Engineer: The target is a bacterial DUF4440 domain-containing protein: MSEEAAIGAVIDEMYAMISGPKGPRDWSRQANCFHPDARQIRTSIDADGRATFRSMGLEDYARDTTPFFAANDFFEIEIGRRIDVLGNIAHAWSAYEARAALDDAEPERRGINSIQLFKDPDLGWRIMAMIWDNERTGVAIAPF

The starting antibody Fv, with heavy (HC) and light (LC) chains each numbered sequentially, is: VH: QVQLQESGPGLVKPSETLSLTCTVSGFSVVNSELHWVRQAPGKGLEWLGVIYYGGDLAYNTPFTSRLTISVDTSKNQFSLKLSSVTAADTAVYYCARGYLSIFKHWGQGTLVTVSS VL: EIVLTQSPDFQSVTPKEKVTITCRASQSVGNSLHWYQQKPDQSPKLLIKHVNQLQSGIPSRFSGSGSGTDFTLTINSLEAEDAATYYCQQSVAFPVTFGQGTKLEIK

The predicted pose of the binder on its target:
């Protein structure tokens, strides 16, 4: 398996872990795609148009999103990917759609993940940091 | 199947707070881009603001100090509060579901009159 | 703020005529220009998104064209039911803005 294919499998697992019909997610799957020290960083725009962010560990993300997944069908589907590998580090752009149902004509939203990965000698490739932004008026997600 | 419905008082006194609720069905407010737009009698459409997935906001500049848009996820509703109203705030108020500020789904609209 | 100026403000039209409504933006909006129809006492209805993408259920007599700052909504062979006010709207930047509207009346 090439380095790019191994990294792609890690990203695929990340999307698969959070996707599905309403109900609890299996957060033990975080270990398949994230390093234990990984940070997930949501960016946002406040009412004054200022950029803000929230940095989360794995437990923070699981706690904060569990109520949403319990109540809602949710599918996050990758629509574009670019991976650059250099030694034991890699970067991926991963564009996604969030959908309430897979067969909806349009997604609920689109967004972009910027993903930093490390090849751990014991774990293999794992996400060390993921920072994302969502498409909005004035910020388009370019096709890959 | 997607529906939006505005509700709230049709008459508000000057200097008080206009408060409206939009109840939605066929989709979840937490996963949506939700707008308020108004139309004064005989006038055009005026965009007020938006709330995005995750609570992100943008307000039209004249309303920044008076406008609050919020979401109630337990009721699948979102709300508008406009403080310190005057007669200039008399309008039909619409809630709308947007996608990158394109408004495919609109509520019926509700007339709010500001009068003493 | 991006100002959208429509022309004309009002037009009396005869059924079967071709009607053209223009929208001029104060700065480029690229292809982020949309058209709505509003009948009396009704909410607006999206007709066309992104200049020329006709929405499902909208008759083919409606079409849109233009780019950048100059846009046109065309009704080819007007029908009585098309009497309404028409608005252009840009979505390239906040604040979201609408044109002032063009009211069409049937003679």
């Amino acid at each position: 398996m090439s380095e790019e294919a191994a990294i792609g499998a890690v990203i695929d697992e990340m999307y698969a872990m959070i996707s599905g019909p309403k109900g609890p997610r299996d957060w033990s799957r975080q270990a398949n795609c994230f390093h234990p020290d990984a940070r997930q960083i949501r960016t946002s725009i406040d009412a004054d148009g200022r950029a803000t962010f929230r940095s989360m560990g794995l437990e923070d993300y699981a706690r904060d999103t569990t109520p949403f997944f319990a109540a809602n069908d949710f599918f996050e589907i990758e629509i574009g990917r670019r991976i650059d590998v250099l030694g034991n580090i890699a970067h991926a752009w991963s564009a996604y759609e969030a959908r309430a149902a897979l067969d909806d004509a349009e997604p609920e939203r689109r967004g972009i993940n910027s993903i930093q990965l490390f090849k751990d000698p014991d774990l293999g490739w794992r996400i060390m940091a993921m920072i994302w932004d969502n498409e909005r008026t004035g910020v388009a997600i370019a096709p890959f | 199947q997607v529906q939006l419905q505005e509700s709230g008082p049709g008459l508000v006194k000057p200097s008080e707070t206009l408060s409206l609720t939009c109840t939605v069905s066929g989709f979840s407010v937490v996963n949506s881009e939700l707008h308020w737009v108004r139309q004064a009698p005989g006038k055009g459409l005026e965009w007020l603001g938006v709330i995005y997935y995750g609570g992100d906001l943008a307000y039209n500049t004249p309303f920044t100090s008076r406008l609050t848009i919020s979401v109630d996820t337990s009721k699948n509703q979102f709300s508008l509060k406009l403080s310190s109203v005057t007669a200039a705030d008399t309008a039909v108020y619409y809630c709308a579901r947007g996608y990158l500020s394109i408004f495919k789904h609109w509520g019926q609209g509700t007339l709010v009159t500001v009068s003493s | 703020e991006i100002v959208l100026t429509q022309s004309p403000d009002f037009q009396s039209v005869t059924p079967k005529e071709k009607v053209t409504i223009t929208c001029r933006a104060s700065q480029s909006v690229g292809n982020s220009l949309h058209w709505y129809q509003q009948k009396p006492d009704q909410s607006p209805k999206l007709l066309i998104k992104h200049v020329n993408q006709l929405q499902s259920g909208i008759p083919s007599r409606f079409s849109g064209s233009g780019s950048g700052t100059d846009f046109t909504l065309t009704i080819n062979s007007l029908e009585a039911e098309d009497a309404a006010t028409y608005y252009c709207q840009q979505s390239v930047a906040f604040p979201v803005t609408f044109g002032q509207g063009t009211k069409l009346e049937i003679k």

Analyst: Every structure and outcome here is a computed prediction, not an assay result.

Engineer: What does HC p.Leu57Trp do?

Analyst: HC Leu57, in CDR-H2, rests against target Ala47. The variant is a poorer predicted binder, so the starting design remains the template. No reliable pose emerges, but the indole may be too bulky here.

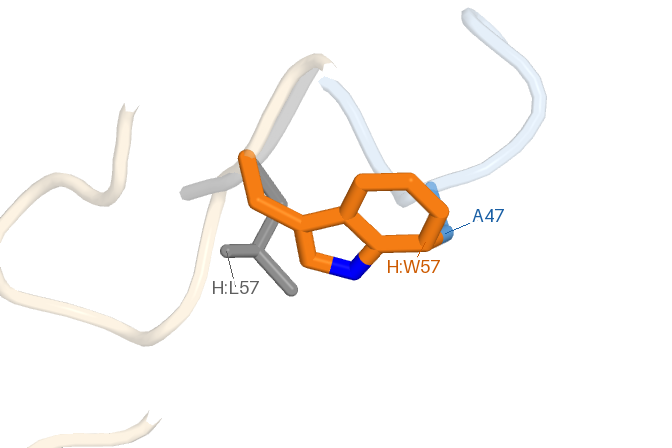
HC p.Leu57Trp beside target Ala47, with the old side chain gray, the new one orange and the target blue. Throughout, dashed lines are the polar contacts of just the one model drawn; the text follows the consensus of the predictions, so the two can differ.

Engineer: And HC p.Gly55Asp, in the same loop?

Analyst: HC Gly55 has no steady contact. This variant is expected to be a much stronger binder and becomes the template. The aspartate grazes target Arg42, Ser44 and Ile45, and HC Tyr52 and Tyr53 gain contacts, though HC Tyr99 loses a hydrogen bond. Negative charge probably suits this arginine-rich surface.

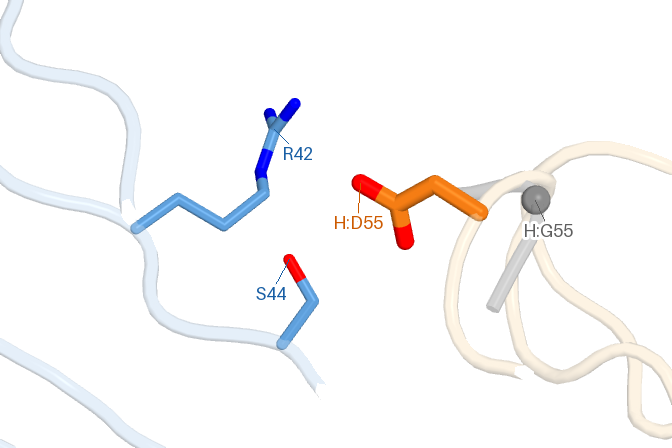
HC p.Gly55Asp with target Arg42 and Ser44.

Engineer: How about LC p.Phe94Tyr?

Analyst: LC Phe94, in CDR-L3, lies against target Thr137. Predicted binding is about unchanged, and the template keeps phenylalanine. Tyrosine meets the same threonine while CDR-H2 trades some contacts for others, so the hydroxyl seems to add little.

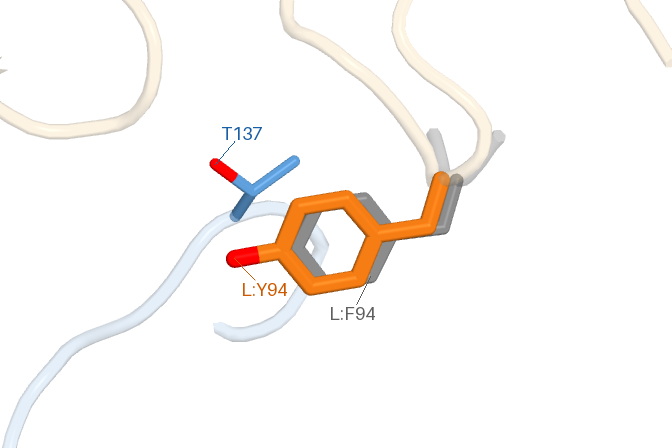
LC p.Phe94Tyr with target Thr137.

Engineer: What happens with LC p.Ser32Lys?

Analyst: LC Ser32, in CDR-L1, has no stable target partner. The variant is a better predicted binder, and the mutation joins the template. Lysine finds no partner either, but HC Asp55 gains a salt bridge to target Arg109 and a hydrogen bond to Asn134, and HC Ser28 bonds to target Asn72. The effect looks indirect, and the contacts don't reveal its cause.

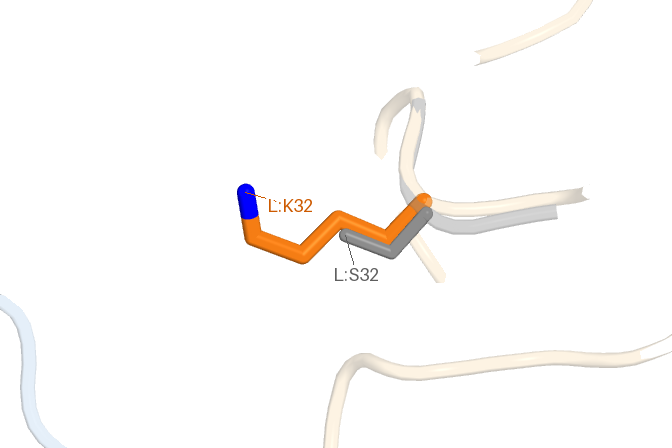
LC p.Ser32Lys, with no target residue near enough to draw.

Engineer: What about removing a hydroxyl with HC p.Tyr53Phe?

Analyst: HC Tyr53 only brushes target Arg42 in this template. The result is expected to be a weaker binder. Phenylalanine settles against target Arg109 and Asn134, while HC Asp55 loses its bonds to both and to Ser44. The hydroxyl may help sustain that polar arrangement.

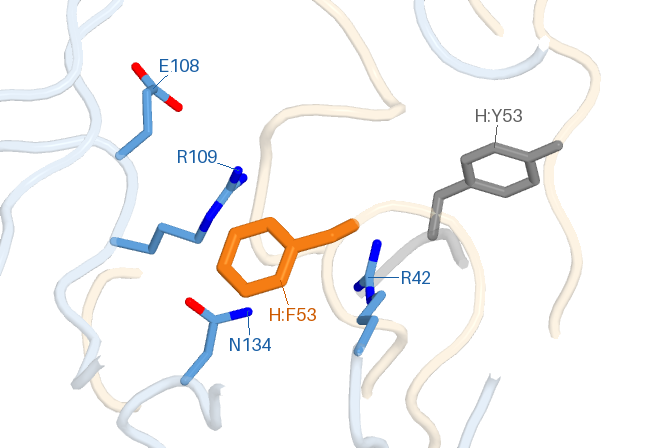
HC p.Tyr53Phe among target Arg42, Glu108, Arg109 and Asn134.

Engineer: Suppose HC p.Tyr53Lys, p.Arg97Val and p.Leu100Tyr come together?

Analyst: HC Tyr53 brushes target Arg42. In CDR-H3, HC Arg97 forms a salt bridge with target Glu108, and HC Leu100 leans on target Glu135 and Arg136. This is a far poorer predicted binder, without a dependable pose. Losing the salt bridge could contribute, but no single mutation can be blamed.

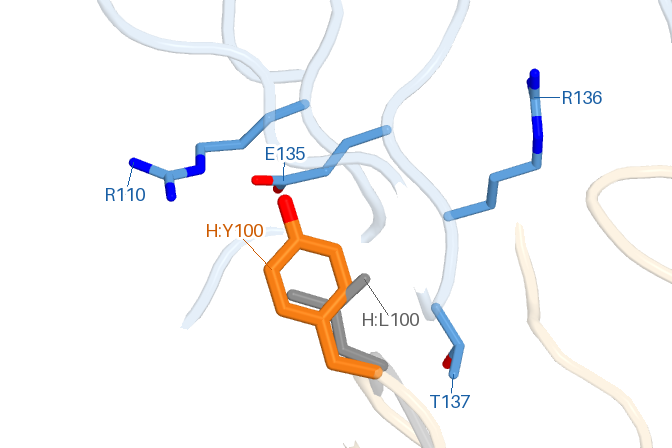
HC p.Leu100Tyr, laid onto the template's pose, near target Arg110, Glu135, Arg136 and Thr137.

Engineer: And HC p.Asn31Leu, p.Ser32Asn and p.Leu57Val?

Analyst: In CDR-H1, HC Asn31 contacts target Phe68 and HC Ser32 grazes target Glu108. HC Leu57 touches target Ala47 and pairs backbones with Ile45. The combination is expected to be a much weaker binder. HC Leu31 meets target Phe68, Phe74 and Glu108, and HC Asn32 bonds to that glutamate, but HC Val57 keeps only the Ala47 contact and HC Asp55 loses its polar bonds. Those losses may outweigh the added packing.

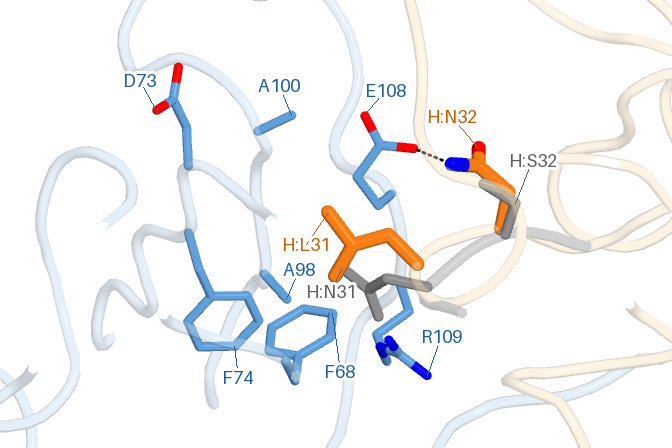
HC p.Asn31Leu and p.Ser32Asn near target Phe68, Phe74, Glu108 and Arg109.

Engineer: What does the reversal HC p.Asp55Gly show?

Analyst: HC Asp55 hydrogen-bonds to target Ser44 and Asn134 and pairs with Arg109. Reverting gives a far poorer predicted binder. Glycine holds no steady contact, and HC Asp56 loses its salt bridge to target Arg136, suggesting that the carboxylate at HC position 55 helps anchor the loop.

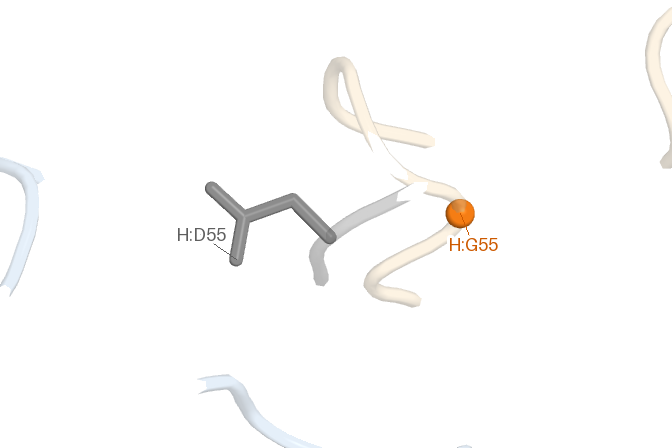
HC p.Asp55Gly, with the template laid onto the new pose and no target residue near enough to draw.

Engineer: How does HC p.Tyr52Lys fare?

Analyst: HC Tyr52 lies against target Arg109. With lysine, the antibody is expected to be a much weaker binder. There is no trustworthy pose, though repulsion from the target's nearby arginines is a plausible cause.

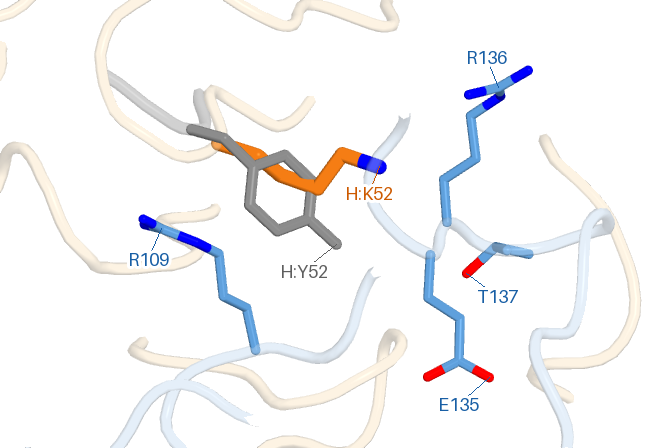
HC p.Tyr52Lys with target Arg109, Glu135, Arg136 and Thr137.

Engineer: And HC p.Ser32Ala?

Analyst: HC Ser32 makes only glancing contact with target Glu108. Alanine yields a poorer predicted binder. That contact disappears, as do the polar bonds of HC Asp55, although HC Asn31 and Tyr52 gain contacts. A small hydroxyl side chain may fit best beside the glutamate.

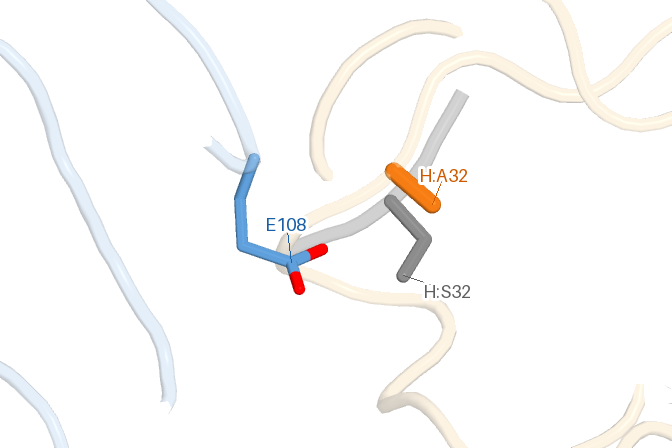
HC p.Ser32Ala beside target Glu108.

Engineer: What of HC p.Asp56Ile with LC p.Lys49His and LC p.Phe94Arg?

Analyst: HC Asp56 bonds to the backbone of target Ile45 and pairs with Arg136. LC Lys49, in the framework, pairs with target Glu106, and LC Phe94 contacts target Thr137. The variant is a much poorer predicted binder and has no reliable pose. Disrupted charge pairing is a likely reason, but the mutations' effects can't be separated.

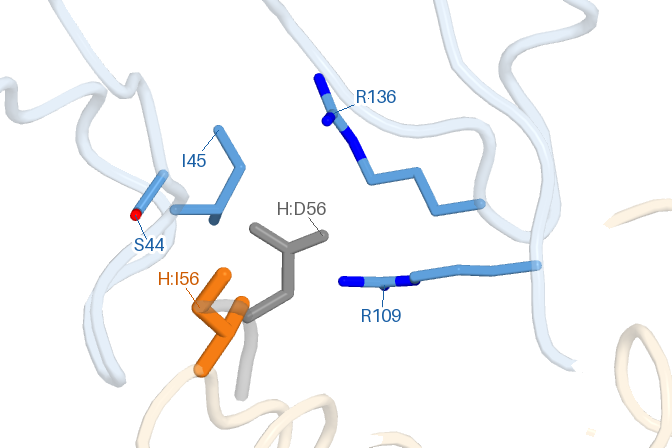
HC p.Asp56Ile, laid onto the template's pose, near target Ser44, Ile45, Arg109 and Arg136.

Engineer: What does HC p.Arg97Ala do alone?

Analyst: HC Arg97 supplies the salt bridge to target Glu108. The alanine variant is expected to be a far weaker binder. The short side chain has no lasting contact, and HC Asp55 again loses its bonds, so this charge pair probably helps position the wider interface.

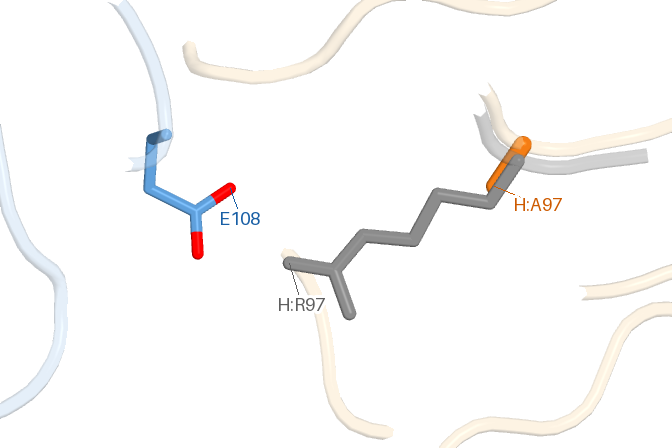
HC p.Arg97Ala with target Glu108.

Engineer: How about HC p.Tyr52Gln, p.Tyr99Lys and p.Phe103Ile?

Analyst: HC Tyr52 rests on target Arg109 and HC Tyr99 on target Pro107 and Glu108, while HC Phe103 has no steady contact. Together the mutations give a better predicted binder, which becomes the template. HC Gln52 skims target Glu135 and Arg136, HC Lys99 bonds to the backbone of target Pro107, and HC Ile103 has no steady partner. HC Tyr53 gains contacts with target Arg42, Arg109 and Asn134, while HC Asp55 lets go of target Ser44 and Arg109. Lysine may suit the nearby glutamates, and neutral glutamine would avoid repelling arginines, but no mutation can take sole credit.

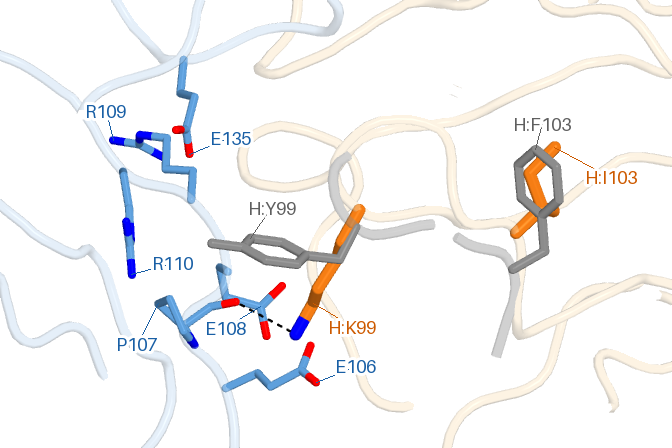
HC p.Tyr99Lys and p.Phe103Ile with target Glu106, Pro107, Glu108 and Glu135.

Engineer: And HC p.Tyr53Thr, p.Arg97Phe and p.Ser101Asn?

Analyst: HC Tyr53 now lies against target Arg109 and Asn134, its backbone bonded to Arg42. HC Arg97 pairs with target Glu108, and HC Ser101 hydrogen-bonds to target Thr137. This variant is expected to be a much weaker binder. No dependable pose emerges. The result fits the earlier replacements of HC Arg97, though the other mutations may contribute.

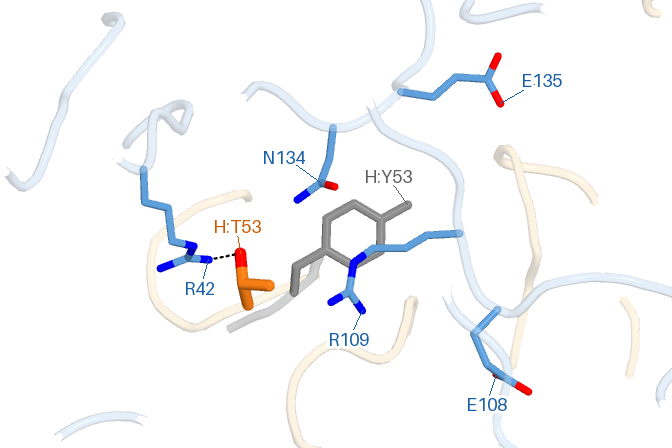
HC p.Tyr53Thr near target Arg42, Arg109 and Asn134.

Engineer: Which design comes out best?

Analyst: The template carrying HC p.Tyr52Gln, p.Gly55Asp, p.Tyr99Lys and p.Phe103Ile with LC p.Ser32Lys is a far better predicted binder than the start, with a confidently modelled interface: VH: QVQLQESGPGLVKPSETLSLTCTVSGFSVVNSELHWVRQAPGKGLEWLGVIQYGDDLAYNTPFTSRLTISVDTSKNQFSLKLSSVTAADTAVYYCARGKLSIIKHWGQGTLVTVSS VL: EIVLTQSPDFQSVTPKEKVTITCRASQSVGNKLHWYQQKPDQSPKLLIKHVNQLQSGIPSRFSGSGSGTDFTLTINSLEAEDAATYYCQQSVAFPVTFGQGTKLEIK

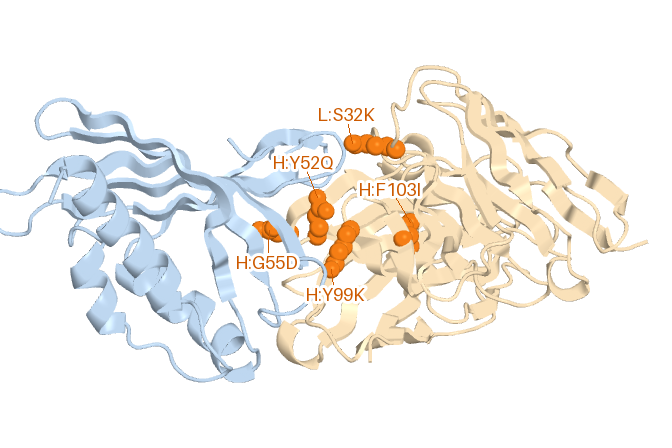
The final complex, with the target pale blue, the binder pale orange and the changed side chains as orange spheres.

Engineer: So what does this target want from a binder?

Analyst: The predictions favor matched charges. Single mutations most clearly support HC Arg97, opposite target Glu108, and HC Asp55, which ends up paired with target Arg42. HC Asp56 with target Arg136 and LC Lys49 with target Glu106 extend the pattern on less direct evidence, while LC Lys32 appears to help indirectly.

Around those charges, they favor tyrosine at HC 53, serine at HC 32, and leucine at HC 57 along target Ile45 to Ala47. In the model, HC Val30 and Asn31 cover target Phe68, and HC Leu100 and Ser101 with an aromatic ring at LC 94 cover target Glu135 to Thr137. HC Gln52, Lys99 and Ile103 are supported only as a set. The predictions argue against lysine at HC 52, tryptophan at HC 57, and removing the charge from HC 55 or 97.